User: What is the target, and where does the binder sit on it?

Expert: It is an anti-sigma factor antagonist, a type of protein that helps regulate bacterial transcription. The binder, a nanobody, covers a largely helical site with a hydrophobic patch bordered by polar and charged side chains. All structures and outcomes here are computed rather than measured, so any effect on binding is a prediction.

User: Here is the target: MAETEGAAVPERLLITRTTTGDGVSLVVLAGEVDLDGSGRLREVLLASVESAPGTVVDFGEVGFLDSSGINVLISAHRAAESRGVWFRLAAPRDAVERVLRLVGVDALIPCYPSVERALTA

And the starting nanobody, numbered sequentially rather than by an antibody scheme: QVQLVESGGGLVQPGGRLRLSCAASGFTFPIQAAQWYRQSPGTERELVAAINIERGETDYGDSVKGRFTISRDNAKTTVYLEMNSLKPEDTATYYCSAFINQQFYWGRGTQVTVSS

Structure prediction before any mutation:
């Protein structure tokens, strides 16, 4: 039975979660944050919010962010508020920074120009 | 239940124009911000235009600057995309997304095909 080859699709979003010495969760993203990656990102961010006193999401290697990705960030921020922990964005590049600013998310979720700034805020 | 419905797509010749609409219903809050995205088969979804209605700010993808205009009605329940000087490269499914009461919603998309 012939089946379609090419089922191996490169991951468009890489997610790495590490913990700092202070117990803060650092979630490093690379690639594109859209519908395809939103489910995985949601799971990681909610787990981080549940297990750490604070979360930093590093956008330094993110080239694209759409409304699906933004919904995930808003959901994680709400979960953090509910649990009394903090949630911060860091290092968005020009295109991602513009989207966050234009939709007003930068006024809703604290956003910093670097991971170092987000960790020490 | 909030619903977004895009309309106005179709087949048009190169150099032509179309006006897309994105109508929102089922909510008591105005649209605060909105975006148009597009996607062709086998490609990644890309931002075409965005508007922050509260601040009156707009932004456009580089490939459409000067040709496309995003706007909205006075009631803030419909967002438009005026597309001029259309090119074959503009062929795609166009999706509306709108920020309403702290959440983005998506429409189902409308097809635009630019071909002779």
């Amino acid at each position: 039975m012939a089946e379609t080859e090419g089922a191996a699709v490169p991951e468009r979003l890489l997610i790495t979660r590490t913990t700092t010495g202070d117990g803060v969760s650092l979630v490093v993203l690379a690639g594109e944050v859209d519908l395809d990656g939103s489910g995985r990102l949601r799971e990681v961010l909610l787990a981080s919010v549940e297990s750490a006193p604070g979360t930093v999401v590093d956008f330094g290697e993110v080239g694209f962010l759409d409304s699906s990705g933004i919904n995930v960030l808003i959901s994680a921020h709400r979960a953090a508020e509910s649990r009394g922990v903090w949630f911060r964005l860091a290092a968005p590049r020009d295109a991602v920074e513009r989207v966050l600013r234009l939709v007003g998310v930068d006024a809703l979720i604290p956003c910093y120009p670097s991971v170092e700034r987000a960790l020490t805020a | 239940q909030v619903q977004l419905v895009e309309s106005g797509g179709g087949l048009v010749q190169p150099g032509g124009r179309l006006r897309l609409s994105c109508a929102a219903s089922g909510f008591t809050f105005p649209i605060q911000a909105a975006q148009w995205y597009r996607q062709s088969p086998g490609t990644e979804r890309e931002l075409v235009a965005a508007i922050n209605i509260e601040r009156g700010e707009t932004d456009y993808g580089d490939s459409v600057k000067g040709r496309f205009t995003i706007s909205r009605d006075n009631a803030k329940t419909t967002v438009y995309l005026e597309m001029n000087s259309l090119k074959p490269e503009d062929t795609a499914t166009y999706y509306c997304s709108a920020f309403i009461n702290q959440q983005f919603y998506w429409g189902r998309g409308t097809q635009v095909t630019v071909s002779s």

For the first trial, predict the consequence of F99E+Q102F+F104R for target engagement.

Expert: Probably much weaker engagement. In the starting binder's CDR3, F99 rests on the target's I74, Q102 hydrogen-bonds to R78, and F104 lies against S67, I70 and V103. The variant has no reliable pose. Putting charges against hydrophobic surface is a plausible cause, though the swaps can't be separated. The start remains the best design so far.

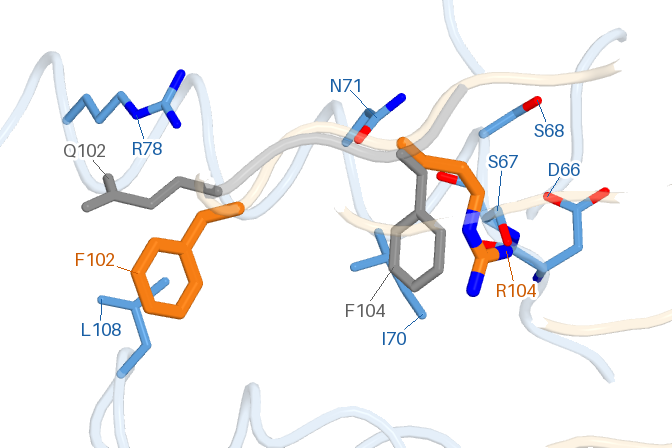
Q102F and F104R laid onto the earlier pose near target S67, I70, N71 and R78, with old side chains gray, new ones orange and target residues blue. These views use one predicted model apiece and draw its polar contacts as dashes; the text goes by what most predictions agree on, which may be fewer bonds.

User: Would D59E+F99A+N101K be a step backward for this binder?

Expert: No, a predicted step forward, and all three swaps carry on. In CDR2, D59 forms a salt bridge with the target's R98 and touches L102. The longer E59 keeps both, packs along R98 and also pairs with the target's R101. A99 gives up the I74 contact, while the binder's position 101 only grazes R78 either way. Glutamate's reach may explain the gain, but it isn't isolated here.

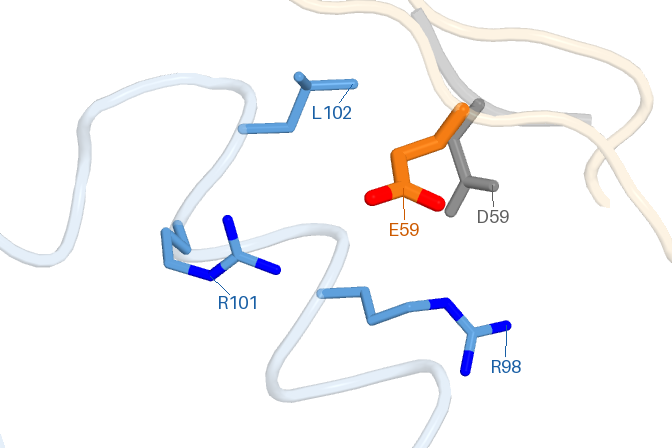
D59E with target R98, R101 and L102.

User: Is N52Y+Q103S+F104L bad news for binding?

Expert: Yes, very bad news in the prediction, and it is dropped. The binder's N52, in CDR2, hydrogen-bonds to the backbone of target L102, and Q103 only skims N71. Tyrosine may be too bulky at 52, and leucine may cover I70 and V103 less well than a ring. With no trustworthy pose, both are guesses.

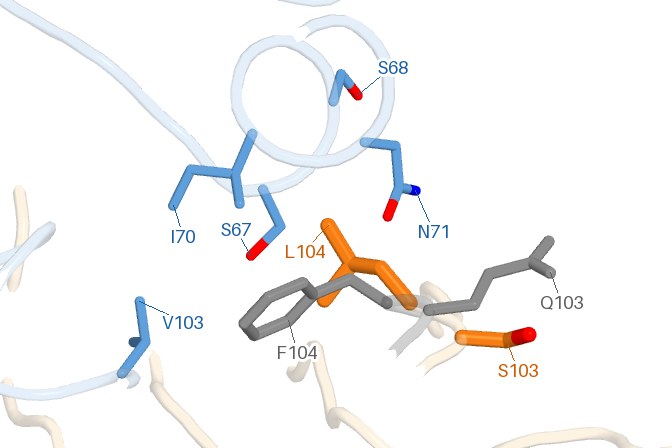
F104L and Q103S laid onto the earlier pose near target S67, I70, N71 and V103.

User: Is T58I+K101R+F104Y an upgrade over the best design so far?

Expert: No, it's a large predicted downgrade, with no convincing placement on the target. The binder's T58 and K101 make only glancing contact, with L102 and R78 respectively, and tyrosine preserves the ring at 104. The old contacts don't explain this result or single out a swap.

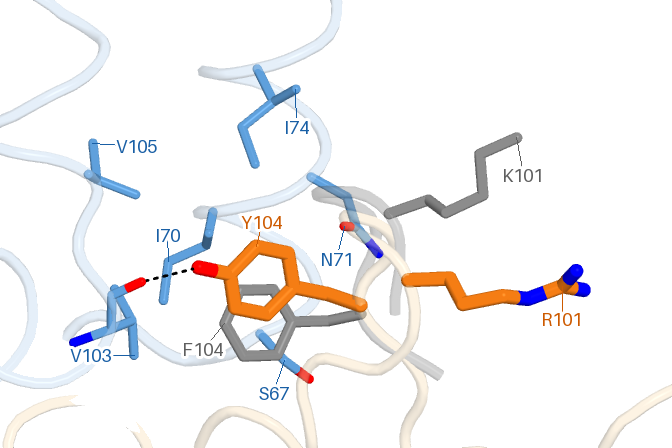
F104Y and K101R, with target S67, I70, N71, I74, V103 and V105.

User: Does N52Y+R55L+F104N favor binding or disfavor it?

Expert: It is predicted to disfavor it strongly, and the pose is uncertain. The binder's N52 and R55 hydrogen-bond to the target backbone at L102 and R101. Leucine's side chain can't do that, and asparagine at 104 offers little hydrophobic surface. N52Y has now appeared in two failures, but each also removes the ring at 104.

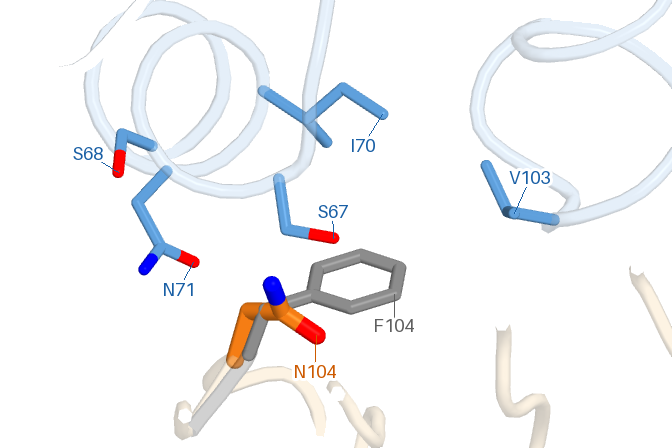
F104N laid onto the earlier pose near target S67, I70, N71 and V103.

User: What would Q102W do to target engagement?

Expert: Probably strengthen it, and this becomes the best design so far. The binder's Q102 touches target L108 and makes a backbone hydrogen bond to R78. Tryptophan gives up that bond but spreads over G104, V105 and L108, while the binder's F104 gains packing on N71. This lone swap earns the credit, probably because a broad ring buries more of that nonpolar surface.

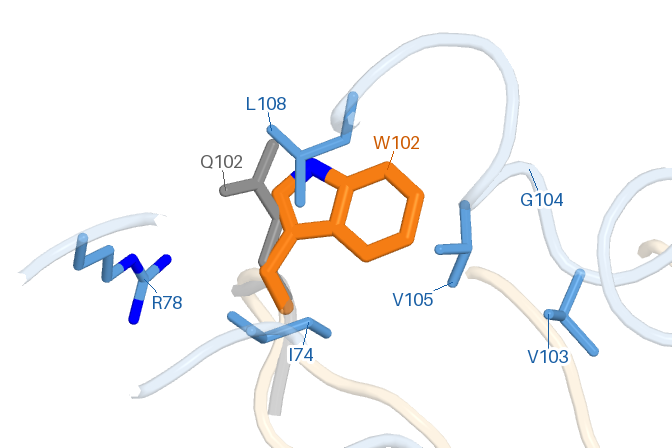
Q102W with target I74, R78, G104, V105 and L108.

User: Would E57Q set the binder back?

Expert: Yes, predicted binding worsens, so E57 stays. This CDR2 glutamate leans on the target's L102, which glutamine hardly reaches. The binder's framework E44 also loses contact with R12, although W102 gains target V103. Losing a negative charge near an arginine-bearing helix might matter, but no salt bridge from E57 shows that here.

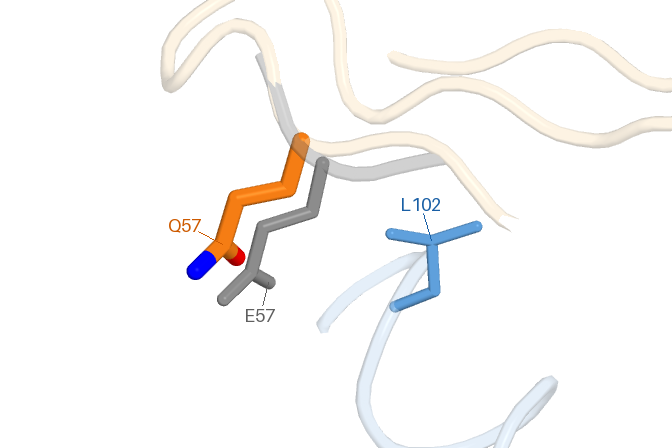
E57Q beside target L102.

User: Is R55K+E59D bad news for the interface?

Expert: Yes, binding is expected to weaken, and the pair is dropped. The binder's position 55 is peripheral with either side chain. D59 keeps the salt bridge to target R98 but no longer packs against it. W102 slips off V105 and L108, despite some new packing around the target's L102 and V103. This fits a preference for glutamate's length, though R55K could contribute.

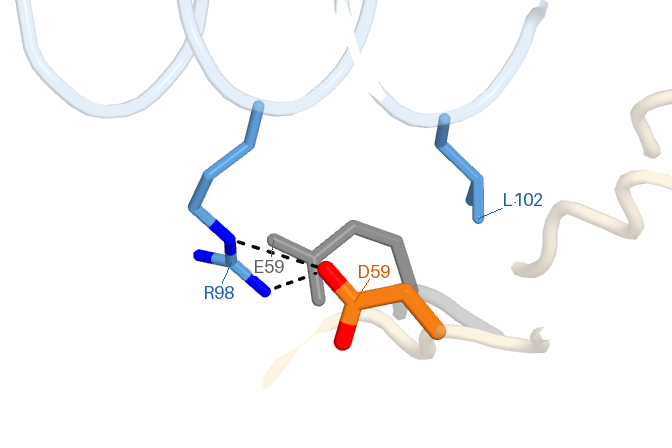
E59D with target R98 and L102.

User: Does A99M+F104Y improve on the best design so far?

Expert: Yes, it's a predicted upgrade, and both are kept. The binder's A99 has no stable contact, whereas flexible, nonpolar methionine reaches target V103. Y104 retains the packing on S67 and I70 and the backbone hydrogen bond to N71, but stops packing on N71 and V103. The binder's Q35 loses its hydrogen bond to S67. The swaps may share out the patch well, though neither is isolated. Evidently F104Y, part of an earlier failure, can be accommodated.

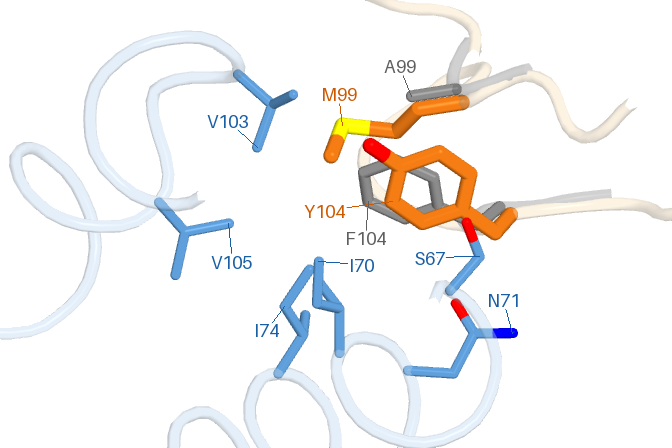
F104Y and A99M with target S67, I70, N71, I74 and V103.

User: Which way does A33Y+Q103L push binding?

Expert: Sharply down, by prediction, leaving no dependable pose. The binder's A33, in CDR1, sits directly against target V103, while Q103 only brushes N71. A tyrosine may not fit where a methyl group already makes contact, but Q103L can't be cleared.

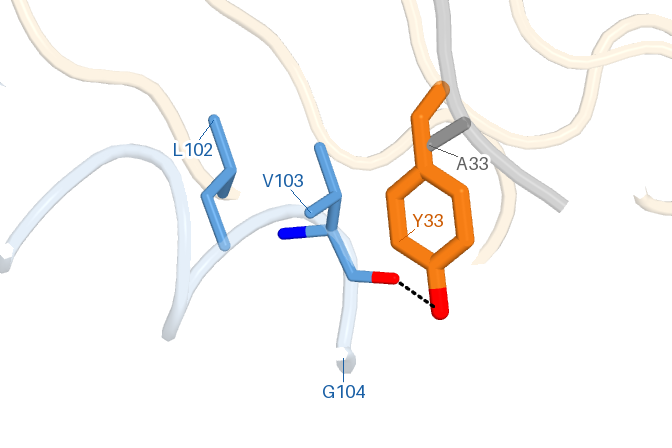
A33Y with target L102, V103 and G104.

User: Predict how I51L+T58I+M99F affects engagement.

Expert: Probably much weaker engagement, with the binder's position unresolved. Its I51 and T58 scarcely meet target L102, and M99 packs on V103. A rigid ring at 99 might crowd W102 and Y104, although the start accommodates F99 with different neighbors. T58I also features in an earlier failure, so the cause stays open.

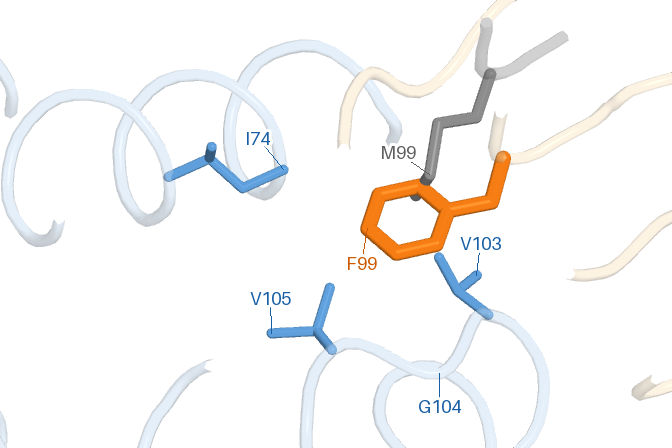
M99F with target I74, V103, G104 and V105.

User: Would E59D+W102E+Y104H be a step backward?

Expert: Yes, a long one in the prediction, and no credible pose emerges. The binder's W102 covers target I74, G104, V105 and L108, a poor setting for a carboxylate. Histidine offers I70 a smaller, more polar ring, and aspartate shortens the reach to R98. Any of these could contribute.

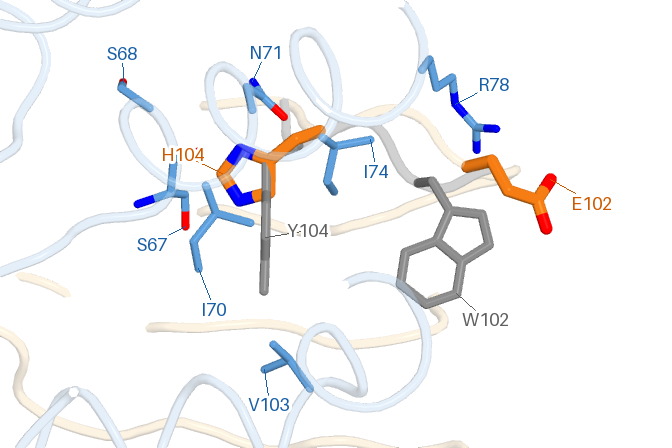
W102E and Y104H laid onto the earlier pose near target S67, I70, N71, I74 and R78.

User: Is A50V unwelcome news for binding?

Expert: No, it's predicted to be neither good nor bad, so A50 stays. In CDR2, valine turns a faint contact with target L102 into proper packing. The binder's E57 also gains packing on L102, and Y37 on S67, but E59 loses its packing on R98. The gains and the loss may cancel.

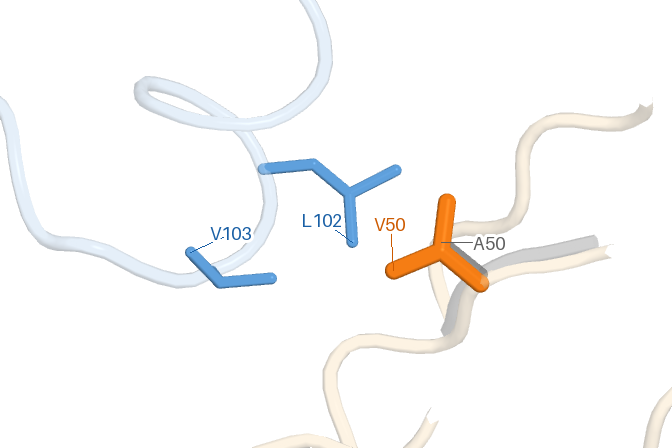
A50V with target L102 and V103.

User: Is Q35L+N52S+E59D an upgrade?

Expert: No, it's a steep computed downgrade. The binder's position 35 stays in light contact with target S67, V99 and V103. S52 still touches L102 but loses the hydrogen bond to its backbone, and D59 keeps only the R98 salt bridge. The binder's M99 leaves V103 and R45 leaves F64. R55 bonds to the L102 backbone and Y104 reaches V103, apparently without making up for the shortened CDR2 side chains.

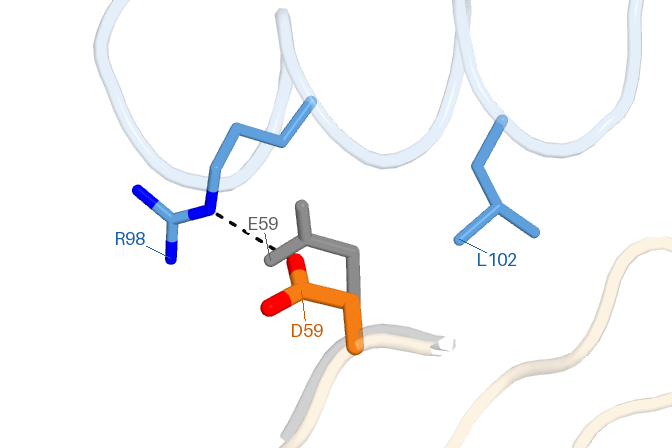
E59D beside target R98 and L102.

User: Does Q35P+I51L+E57R help binding or hurt it?

Expert: It is expected to hurt badly. The binder's P35 retains only a slight touch on target S67, L51 drifts off L102, and R57 grazes L102 as glutamate does. A33 and M99 lose V103, and E59 loses packing on R98, despite gains by the binder's A50, R55 and Y104. Proline may distort its strand, and arginine may be repelled by the target's R98 and R101.

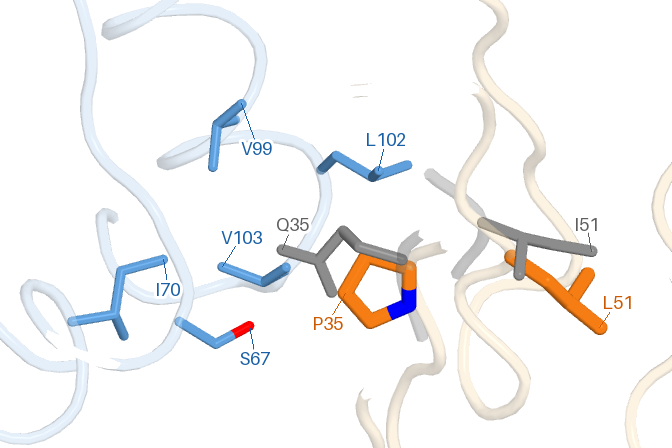
Q35P and I51L with target S67, I70, V99, L102 and V103.

User: What consequence would W102R have for engagement?

Expert: Probably far weaker engagement. Arginine keeps target L108, hydrogen-bonds to H77 and, through its backbone, to R78, and forms a salt bridge with E81. The binder's R55 and E57 gain salt bridges too. But position 102 abandons I74, G104 and V105, while M99 loses V103 and R45 loses F64. This single swap suggests that extra polar links don't replace hydrophobic burial here.

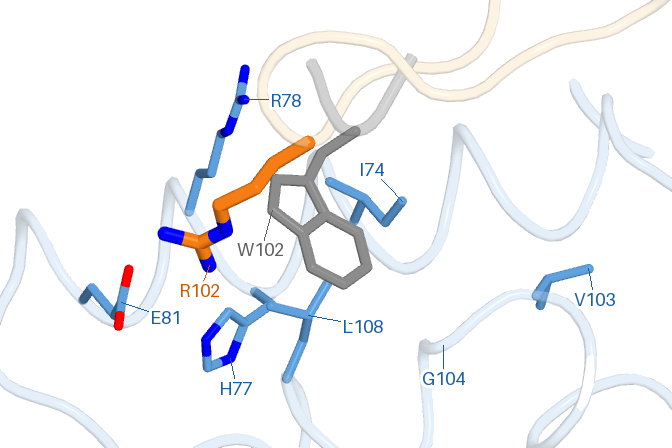
W102R with target I74, H77, R78, E81 and L108.

User: Would N52F+E59L+Y104F cost the binder ground?

Expert: Yes, predicted binding worsens greatly, and the complex can't be modelled with confidence. The binder's F52 can't supply asparagine's hydrogen bond to target L102, and L59 can't form a salt bridge with R98. Phenylalanine at 104 works in earlier designs, so the CDR2 swaps are the likelier cause.

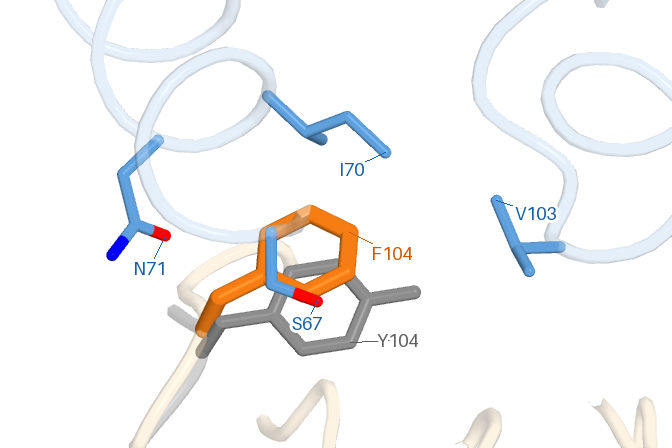
Y104F laid onto the earlier pose near target S67, I70, N71 and V103.

User: Which design is best overall?

Expert: The one from the A99M+F104Y trial, which differs from the start by D59E+F99M+N101K+Q102W+F104Y. It has a confidently modelled interface and is predicted to bind far better than the start.

Its sequence is: QVQLVESGGGLVQPGGRLRLSCAASGFTFPIQAAQWYRQSPGTERELVAAINIERGETEYGDSVKGRFTISRDNAKTTVYLEMNSLKPEDTATYYCSAMIKWQYYWGRGTQVTVSS

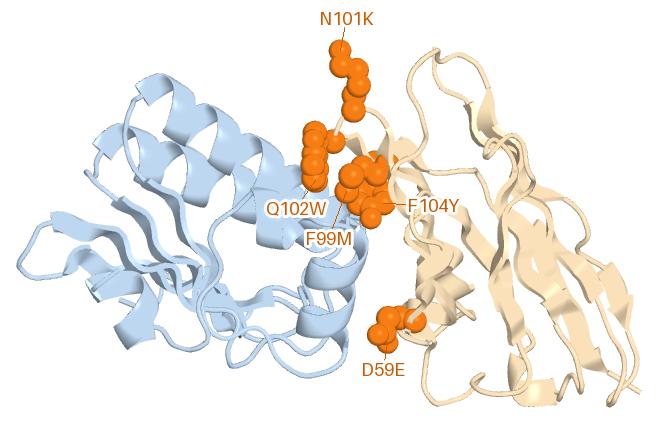
The final complex, with the target pale blue, the binder pale orange and side chains that differ from the start as orange spheres.

User: What does this target want from a binder?

Expert: The predictions favor hydrophobic coverage from CDR3. The clearest case is tryptophan at binder position 102, over target I74, G104, V105 and L108. They also favor tyrosine or phenylalanine at 104 against S67 and I70 and, with that tyrosine, methionine at 99 on V103.

In CDR2 they favor asparagine at 52 for the target's L102 backbone, glutamate at 59 for R98, and glutamate over glutamine at 57. Position 50 accepts alanine or valine. The binder's Y37, R45, S97 and W106 hold the target's stretch from F64 to S68, though no trial tests them.

The predictions argue against charge at binder position 102. More tentatively, since these swaps come only in groups, avoid bulky rings at 33 and 52, proline at 35, a shorter or uncharged side chain at 59, and losing the large aromatic ring at 104.